Editing a minibinder against ribosomal silencing factor RsfS

The target was ribosomal silencing factor RsfS from Alphaproteobacteria.

Target sequence: MVDLVETSLDDDKAEDITVIALAGKSSIAEYMVIASGRSSRQVGAMADHLAEKLKALGLGVTVEGKAAGDWVLLDAGDVVVHLFRPEVRAFYNLEKMWGVAPPARAMAPSAGSFAPTPA

Starting binder, 64 residues: NPSLYLFRIFAEVTLAEVKMLKRRGFDPKKIARLKKMAENIRNSPDPKESDKDAYMEAFLDAVQ

Folding the sequences together gives this model.
């Protein structure tokens, strides 16, 4: 399931796809996936494509927030997906809440510290 | 203030998360608290970062 989600988002040119394994952190889901879209239209399109692919596998999917286009929550049971505009993602900061590093693009890049450059 | 817009979106995302927790059968007392906190943020004329921080702590307590 996670691989299908990541592939769909990557095909739609989502930015900064982050996968959080929730084992040992919470029983909400097995994974939380967070990704950015540059426009409300892209966020909506990514949500539509994901929902179609998950439903084709026979999975139940609940979608919230799609009409606004600033954010979408897809609840697929074992995987929960958050799609955001970048400024909304930075403000909400699920990475901080779950104790994971934010995407390198969202960090202040002024320091010369070692950081792997994402491809 | 641009942050008022972001706080309103924060509240809407958190209300969607509350619905998700309800579907999963999490503790209804903790869910009711989270919902109240999110509504208070949505309705506040001057929401604070500390309001967001308090919600996130309560959310982690509800789901851990």
């Amino acid at each position: 399931m996670v691989d299908l989600v990541e592939t769909s988002l990557d095909d739609d040119k989502a930015e900064d796809i982050t996968v959080i394994a929730l084992a040992g952190k919470s029983s909400i889901a097995e994974y939380m996936v967070i990704a950015s879209g540059r426009s409300s239209r892209q966020v909506g399109a990514m949500a539509d494509h994901l929902a179609e692919k998950l439903k084709a596998l026979g999975l139940g999917v609940t979608v919230e927030g799609k009409a606004a286009g600033d954010w979408v929550l897809l609840d697929a049971g074992d995987v929960v997906v958050h799609l955001f505009r970048p400024e909304v993602r930075a403000f909400y900061n699920l990475e901080k809440m779950w104790g994971v590093a934010p995407p390198a693009r969202a960090m202040a890049p002024s320091a010369g510290s070692f950081a792997p450059t994402p491809a | 203030n641009p942050s008022l817009y972001l706080f309103r979106i924060f509240a809407e995302v958190t209300l969607a998360e509350v619905k998700m927790l309800k579907r999963r059968g999490f503790d209804p007392k903790k869910i009711a608290r989270l919902k109240k906190m999110a509504e208070n943020i949505r309705n506040s004329p001057d929401p604070k970062e500390s309001d967001k921080d308090a919600y996130m702590e309560a959310f982690l307590d509800a789901v851990q």

All structures and binding outcomes here were predicted by a computer model, not measured.

The first step made two edits in the binder's first helix, Y5->N and L21->P. Y5 had hydrogen-bonded to target D70, and L21 had rested against target I28. The variant was predicted to bind far more weakly, so the starting design remained the reference, the best so far and the basis for further edits. The model could not place the variant reliably. Proline disrupts helices, making it the likelier culprit, although the edits were not tested separately.

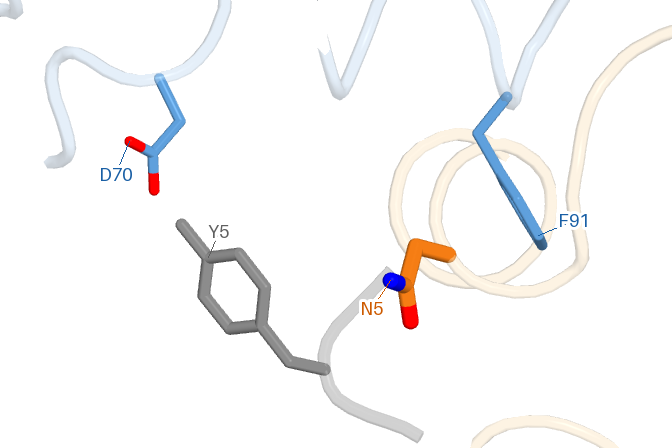
Y5->N overlaid on the reference pose near target D70 and F91, with the old side chain gray, the new one orange and target residues blue. Only one of the repeated predictions is pictured each time, with dashes for its possible hydrogen bonds; the text follows the consensus of the predictions, so the two can differ.

Next came K52->R and L60->K in the third helix. K52 had touched target F91 and hydrogen-bonded to its backbone, while L60 had met target M97 and W98. Predicted binding was about the same, and the reference stayed. R52 did what the lysine had done, and K60 reached only M97. Binder F59 also lost target W98, and V63 lost target S26, suggesting some slack at this end of the interface.

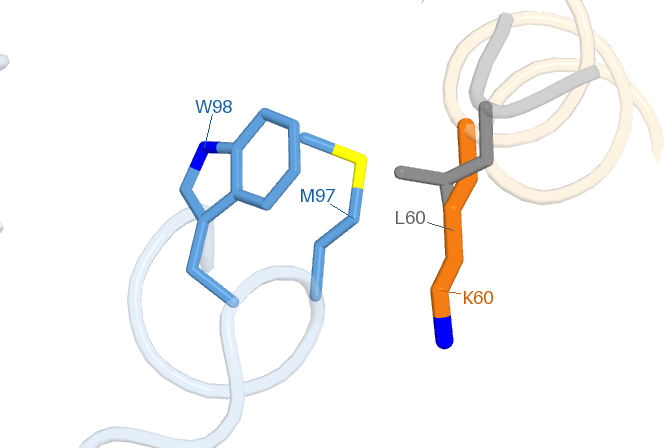
L60->K beside target M97 and W98.

Step three combined L6->I, I9->M, E17->L and R23->V along the first helix. L6 had contacted target E87, V88 and F91, and I9 target D70, W71 and V88. E17 had lain against target H82 and hydrogen-bonded to Y92, while R23 had touched target T62 and formed a salt bridge with D75. The predicted effect was negative, and the set was dropped. I6 kept its partners, M9 lost D70, L17 gained target L73 but gave up the hydrogen bond, and V23 made no lasting contact. The missing polar interactions may have caused the decline.

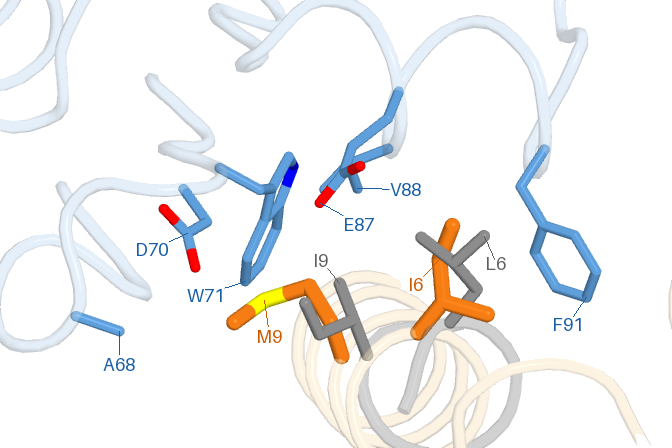
I9->M and L6->I among target D70, W71, E87, V88 and F91.

M56->F then put an aromatic ring on the third helix, where methionine had touched target M97. The score rated it level with the reference, and it was not kept. F56 reached target Y92 as well as M97, but the added contact apparently brought no net benefit.

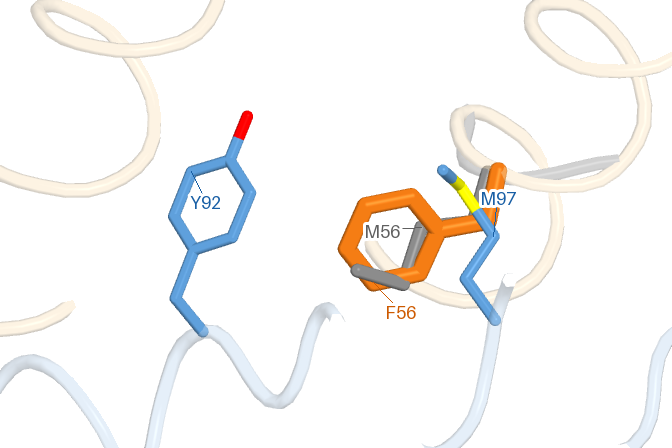
M56->F near target Y92 and M97, with the old binder overlaid on the new pose.

In step five, V13->N replaced a first-helix valine that sat among the target's aromatic W71, F84 and Y92. The predicted effect was neutral, and valine stayed. N13 retained W71 and Y92 but lost F84. A polar amide would ordinarily be costly in such surroundings, and the contacts did not explain why it was tolerated.

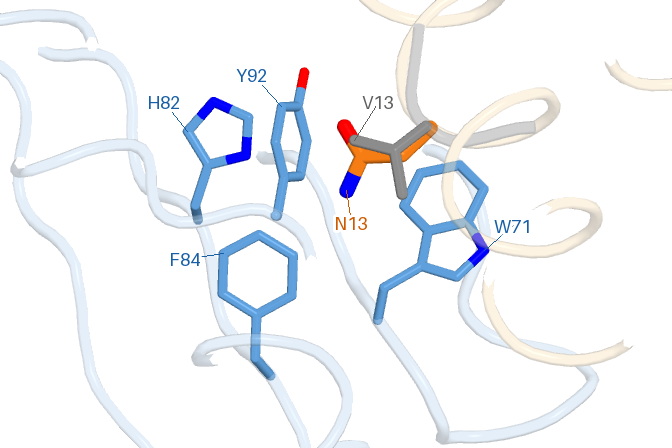
V13->N among target W71, H82, F84 and Y92.

The sixth step paired M20->F in the first helix with V63->M at the end of the third. M20 had nestled against target I28, D75 and V80. V63 had touched target S26, I28 and W98, with its backbone hydrogen-bonded to S26. The pair was predicted to destabilize the complex and was set aside. F20 kept the same neighbors. M63 held the hydrogen bond but traded its packing against S26 for target M97, and binder F59 lost W98. One or both larger side chains may have fitted poorly around I28.

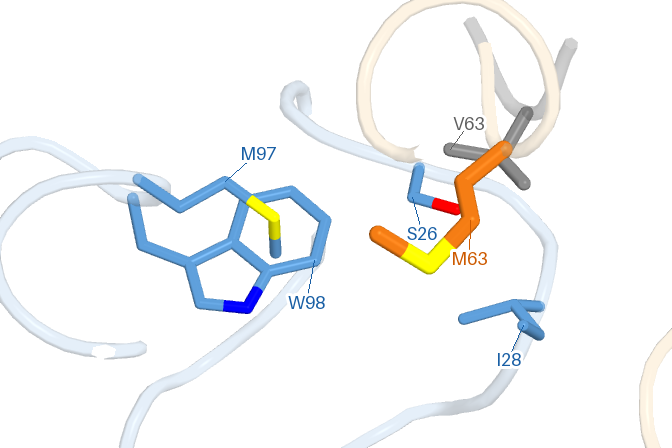
V63->M beside target S26, I28, M97 and W98.

Step seven brought E17->I and R24->K to the first helix. E17 had contacted target H82 and Y92, hydrogen-bonding to the latter. R24 had formed a salt bridge with target D75, leaned on I28 and G77, and hydrogen-bonded to their backbones. This variant was predicted to bind more tightly and became the reference. K24 preserved the arginine's polar interactions, and I17 kept both neighbors without the hydrogen bond. Target Y92 bonded instead to binder T14 and Y55, and M20 gained target L73, although L60 drew away from the target. The rearrangement may have improved the overall fit, but neither edit could be credited alone.

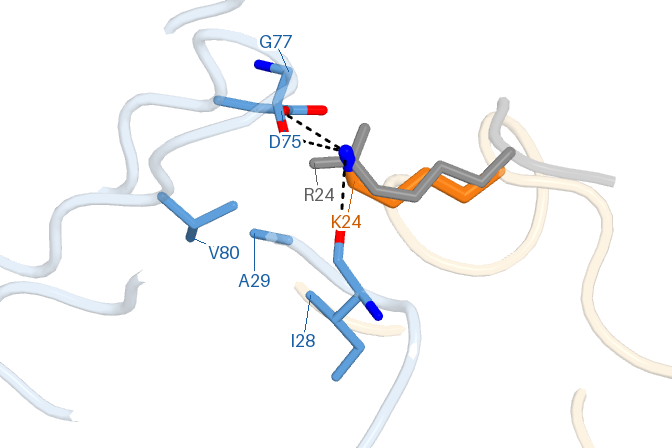
R24->K near target I28, D75, G77 and V80.

The following step tried F10->E in the first helix and M56->Y in the third. F10 had lain against target F91 and Y92, and M56 in this reference against target K96 and M97. The edits were expected to hurt and were not carried forward. Both new residues kept those partners, but binder R23 lost a salt bridge to target E64, and V63 lost target I28. Since position 56 had already accepted a ring, the likelier cost was placing a charge against aromatic residues at position 10.

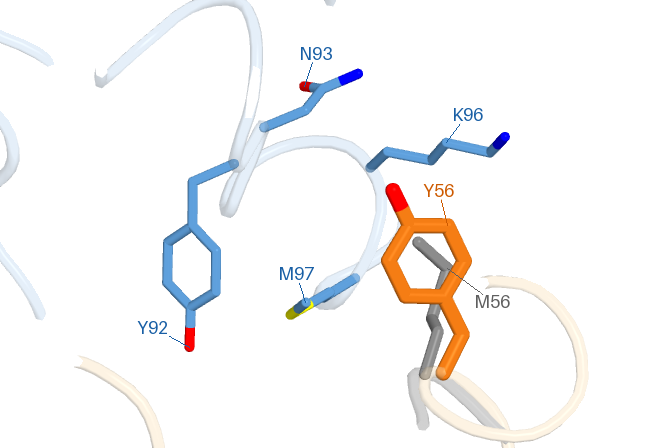
M56->Y beside target Y92, N93, K96 and M97.

Step nine made F10->G and A16->E in the first helix, with E49->R and K52->I in the third. F10 had covered target F91 and Y92, and A16 had sat against target E64 and W71. E49 had only grazed F91, while K52 had bonded to its backbone. The variant was far inferior by the score and was discarded. G10 offered only a backbone hydrogen bond to Y92, and E16 put a negative charge beside E64. R49 took over the bond to F91 and I52 met Y92, but binder V13 lost target F84 and Y92. Charge repulsion, the missing ring and glycine's poor support for helices could all have contributed.

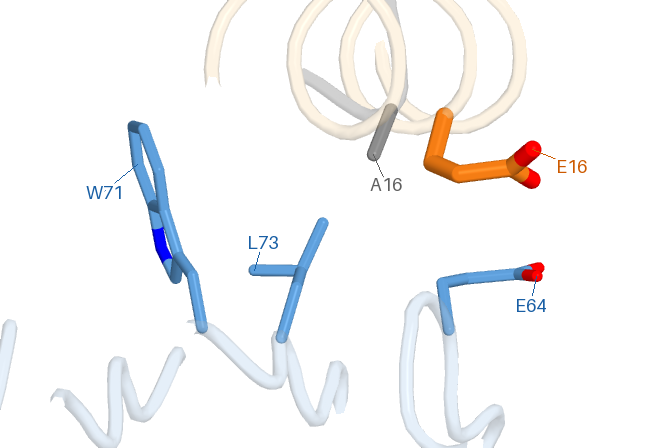
A16->E near target E64, W71 and L73.

F59->M next changed a third-helix residue that had touched target M97 and W98. Binding was predicted to weaken, so phenylalanine stayed. M59 reached only M97, while binder Y55 lost M97 and V63 lost target I28. The rigid ring probably filled this hydrophobic patch and supported its neighbors better than a flexible chain could.

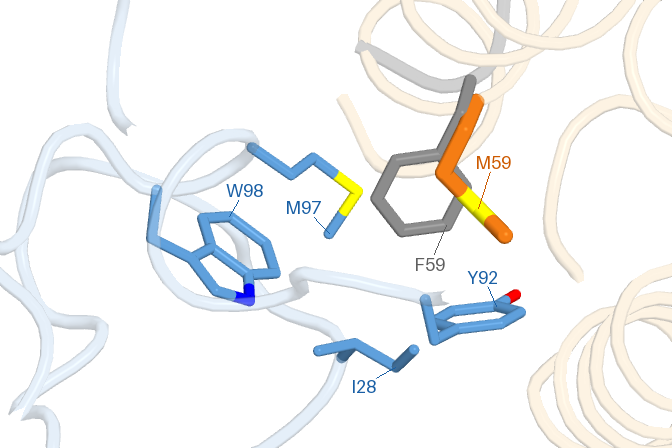
F59->M among target I28, Y92, M97 and W98.

In step eleven, M56->Q put a polar side chain where methionine had contacted target K96 and M97. The predicted stability of the complex hardly moved, and the reference was retained. Q56 touched only M97. Together with the phenylalanine result, this suggested that position 56 was fairly undemanding.

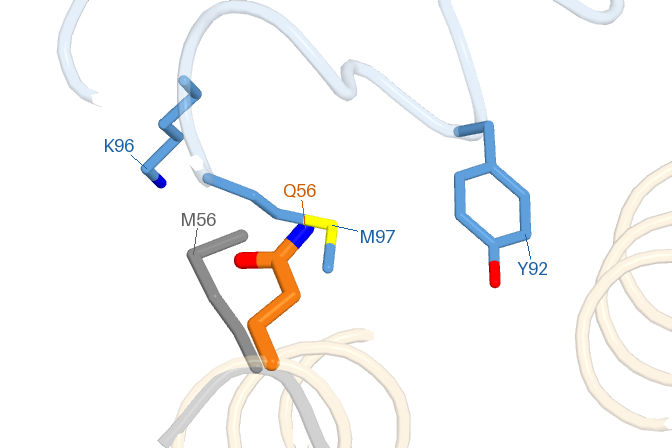
M56->Q beside target Y92, K96 and M97.

Step twelve was Y5->R, near the start of the first helix, where tyrosine had hydrogen-bonded to target D70. The edit was predicted to stabilize the complex and joined I17 and K24 in the reference. R5 formed a salt bridge with D70. Pairing opposite charges probably supplied the gain, even though binder I9 lost touch with target W71.

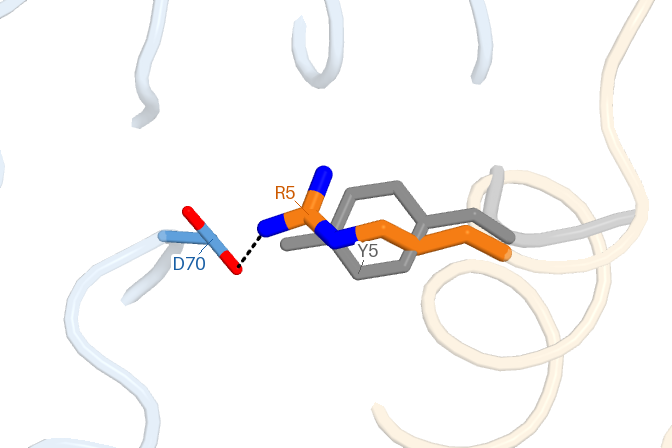
Y5->R beside target D70.

At the other end of that helix, K24->Y replaced the lysine that had paired with target D75 and bonded to the backbones of I28 and G77. The predicted effect was negative, and lysine was kept. Y24 lay against I28 and hydrogen-bonded to D75, but the salt bridge and backbone bonds were gone, as was binder M20's contact with target L73. The site seemed to prefer a positive group, which lysine and arginine both supplied.

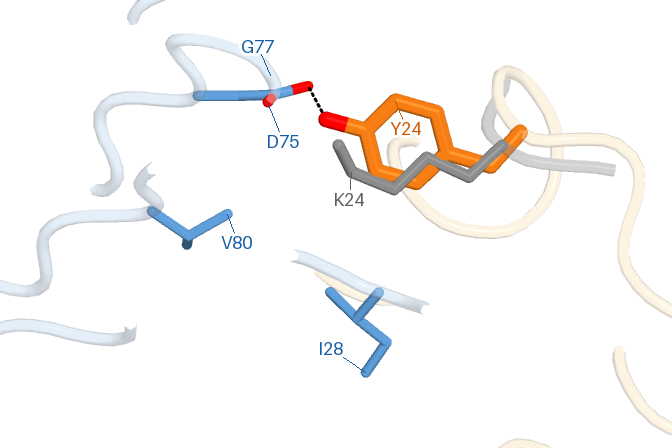
K24->Y near target I28, D75, G77 and V80.

Step fourteen combined E12->D and K24->E in the first helix, F26->Y in the following loop, and D53->A in the third helix. E12 had touched target W71, and K24 had held target D75 and the nearby backbone. F26 had rested on target S27 and I28, while D53 had just brushed target K96. The variant was predicted to bind much more weakly and was rejected. No dependable bound structure emerged, so its contacts could not be read. Repulsion between E24 and D75 was a plausible cause, though the other edits may have shared the blame.

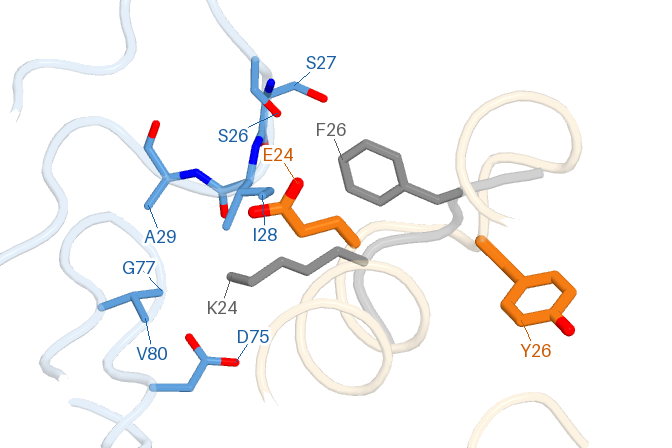
K24->E and F26->Y overlaid on the reference pose near target S27, I28, D75 and G77.

K36->R then altered a second-helix residue that had made no consistent contact with the target. It was expected neither to help nor to hurt, and was not adopted. R36 also stayed clear of the target, so a swap that preserved the charge presumably had little to affect.

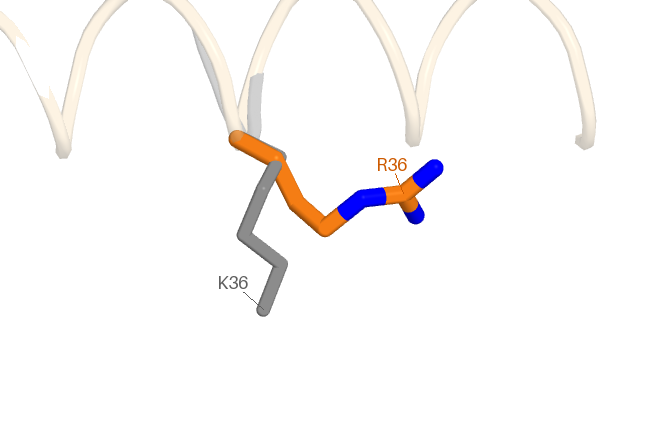
K36->R, with no target residue near enough to be drawn.

Step sixteen made N1->G at the binder's tip, T14->A and I17->E in the first helix, and E57->A in the third. N1 and E57 had lacked steady partners on the target. T14 had hydrogen-bonded to target Y92, and I17 had touched target H82 and Y92. The variant was superior by the score and became the reference. E17, the starting residue, regained its hydrogen bond to Y92, while A14 only skimmed that ring and binder Y55 lost its bond to it. Binder M56 gained Y92, and L60 replaced F59 against target W98. Glutamate may have suited Y92 in this setting, but position 17 had changed in both directions within favorable sets of edits, so its own contribution remained unresolved.

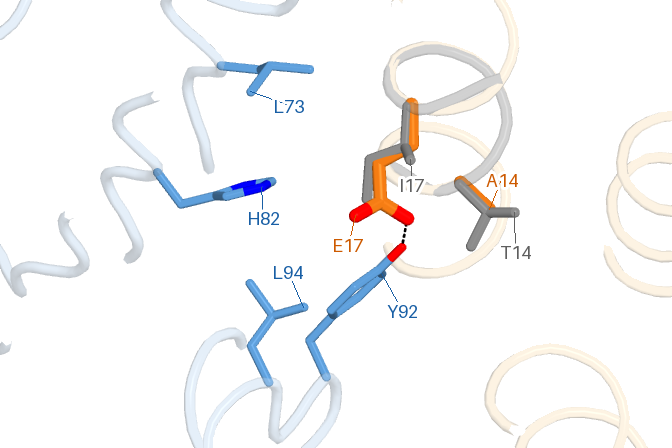
I17->E and T14->A among target L73, H82, Y92 and L94.

That design was the best overall. It differed from the start by N1->G, Y5->R, T14->A, R24->K and E57->A, and was predicted to bind far more tightly, with a confidently modelled interface.

Final binder: GPSLRLFRIFAEVALAEVKMLKRKGFDPKKIARLKKMAENIRNSPDPKESDKDAYMAAFLDAVQ

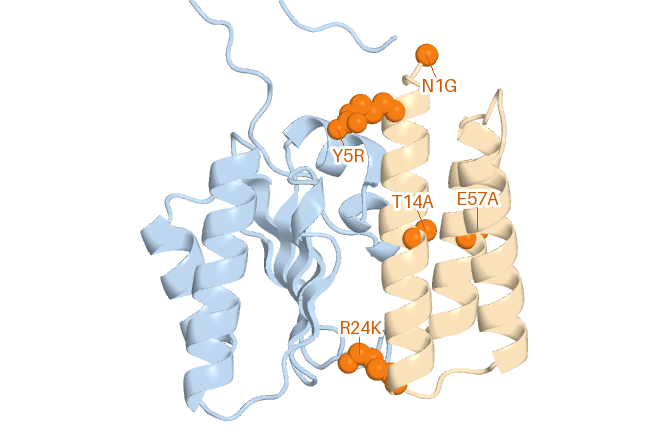
The whole final complex, with the target pale blue, the binder pale orange and side chains that differ from the start as orange spheres.

Against RsfS, the predictions favored a first helix with positive charges near both ends and a largely hydrophobic face between them. The clearest single gain was arginine at binder position 5, opposite target D70. Position 24 favored a positive side chain able to reach target D75 and the backbones of I28 and G77, while binder K19 and R23 added salt bridges in the target's acidic E64 and D75 patch.

Between those ends, binder L6, I9, F10 and V13 covered the target surface around V88, F91, Y92 and W71. A small A16 fitted beside target E64, and each reference gave target Y92 a hydrogen-bonding partner. Binder M20, L21, F26, F59 and V63 gathered around target I28 and M97, with phenylalanine preferred to methionine at 59. Positions 13, 36, 52, 56 and 60 each tolerated at least one substitution.

The predictions argued against giving up the charge at 24 or the ring at 59. With less certainty, because those edits came in groups, they also disfavored acidic residues facing target E64 or D75, glutamate or glycine at 10, loss of R23, bulkier residues at 20 and 63, and proline inside the first helix.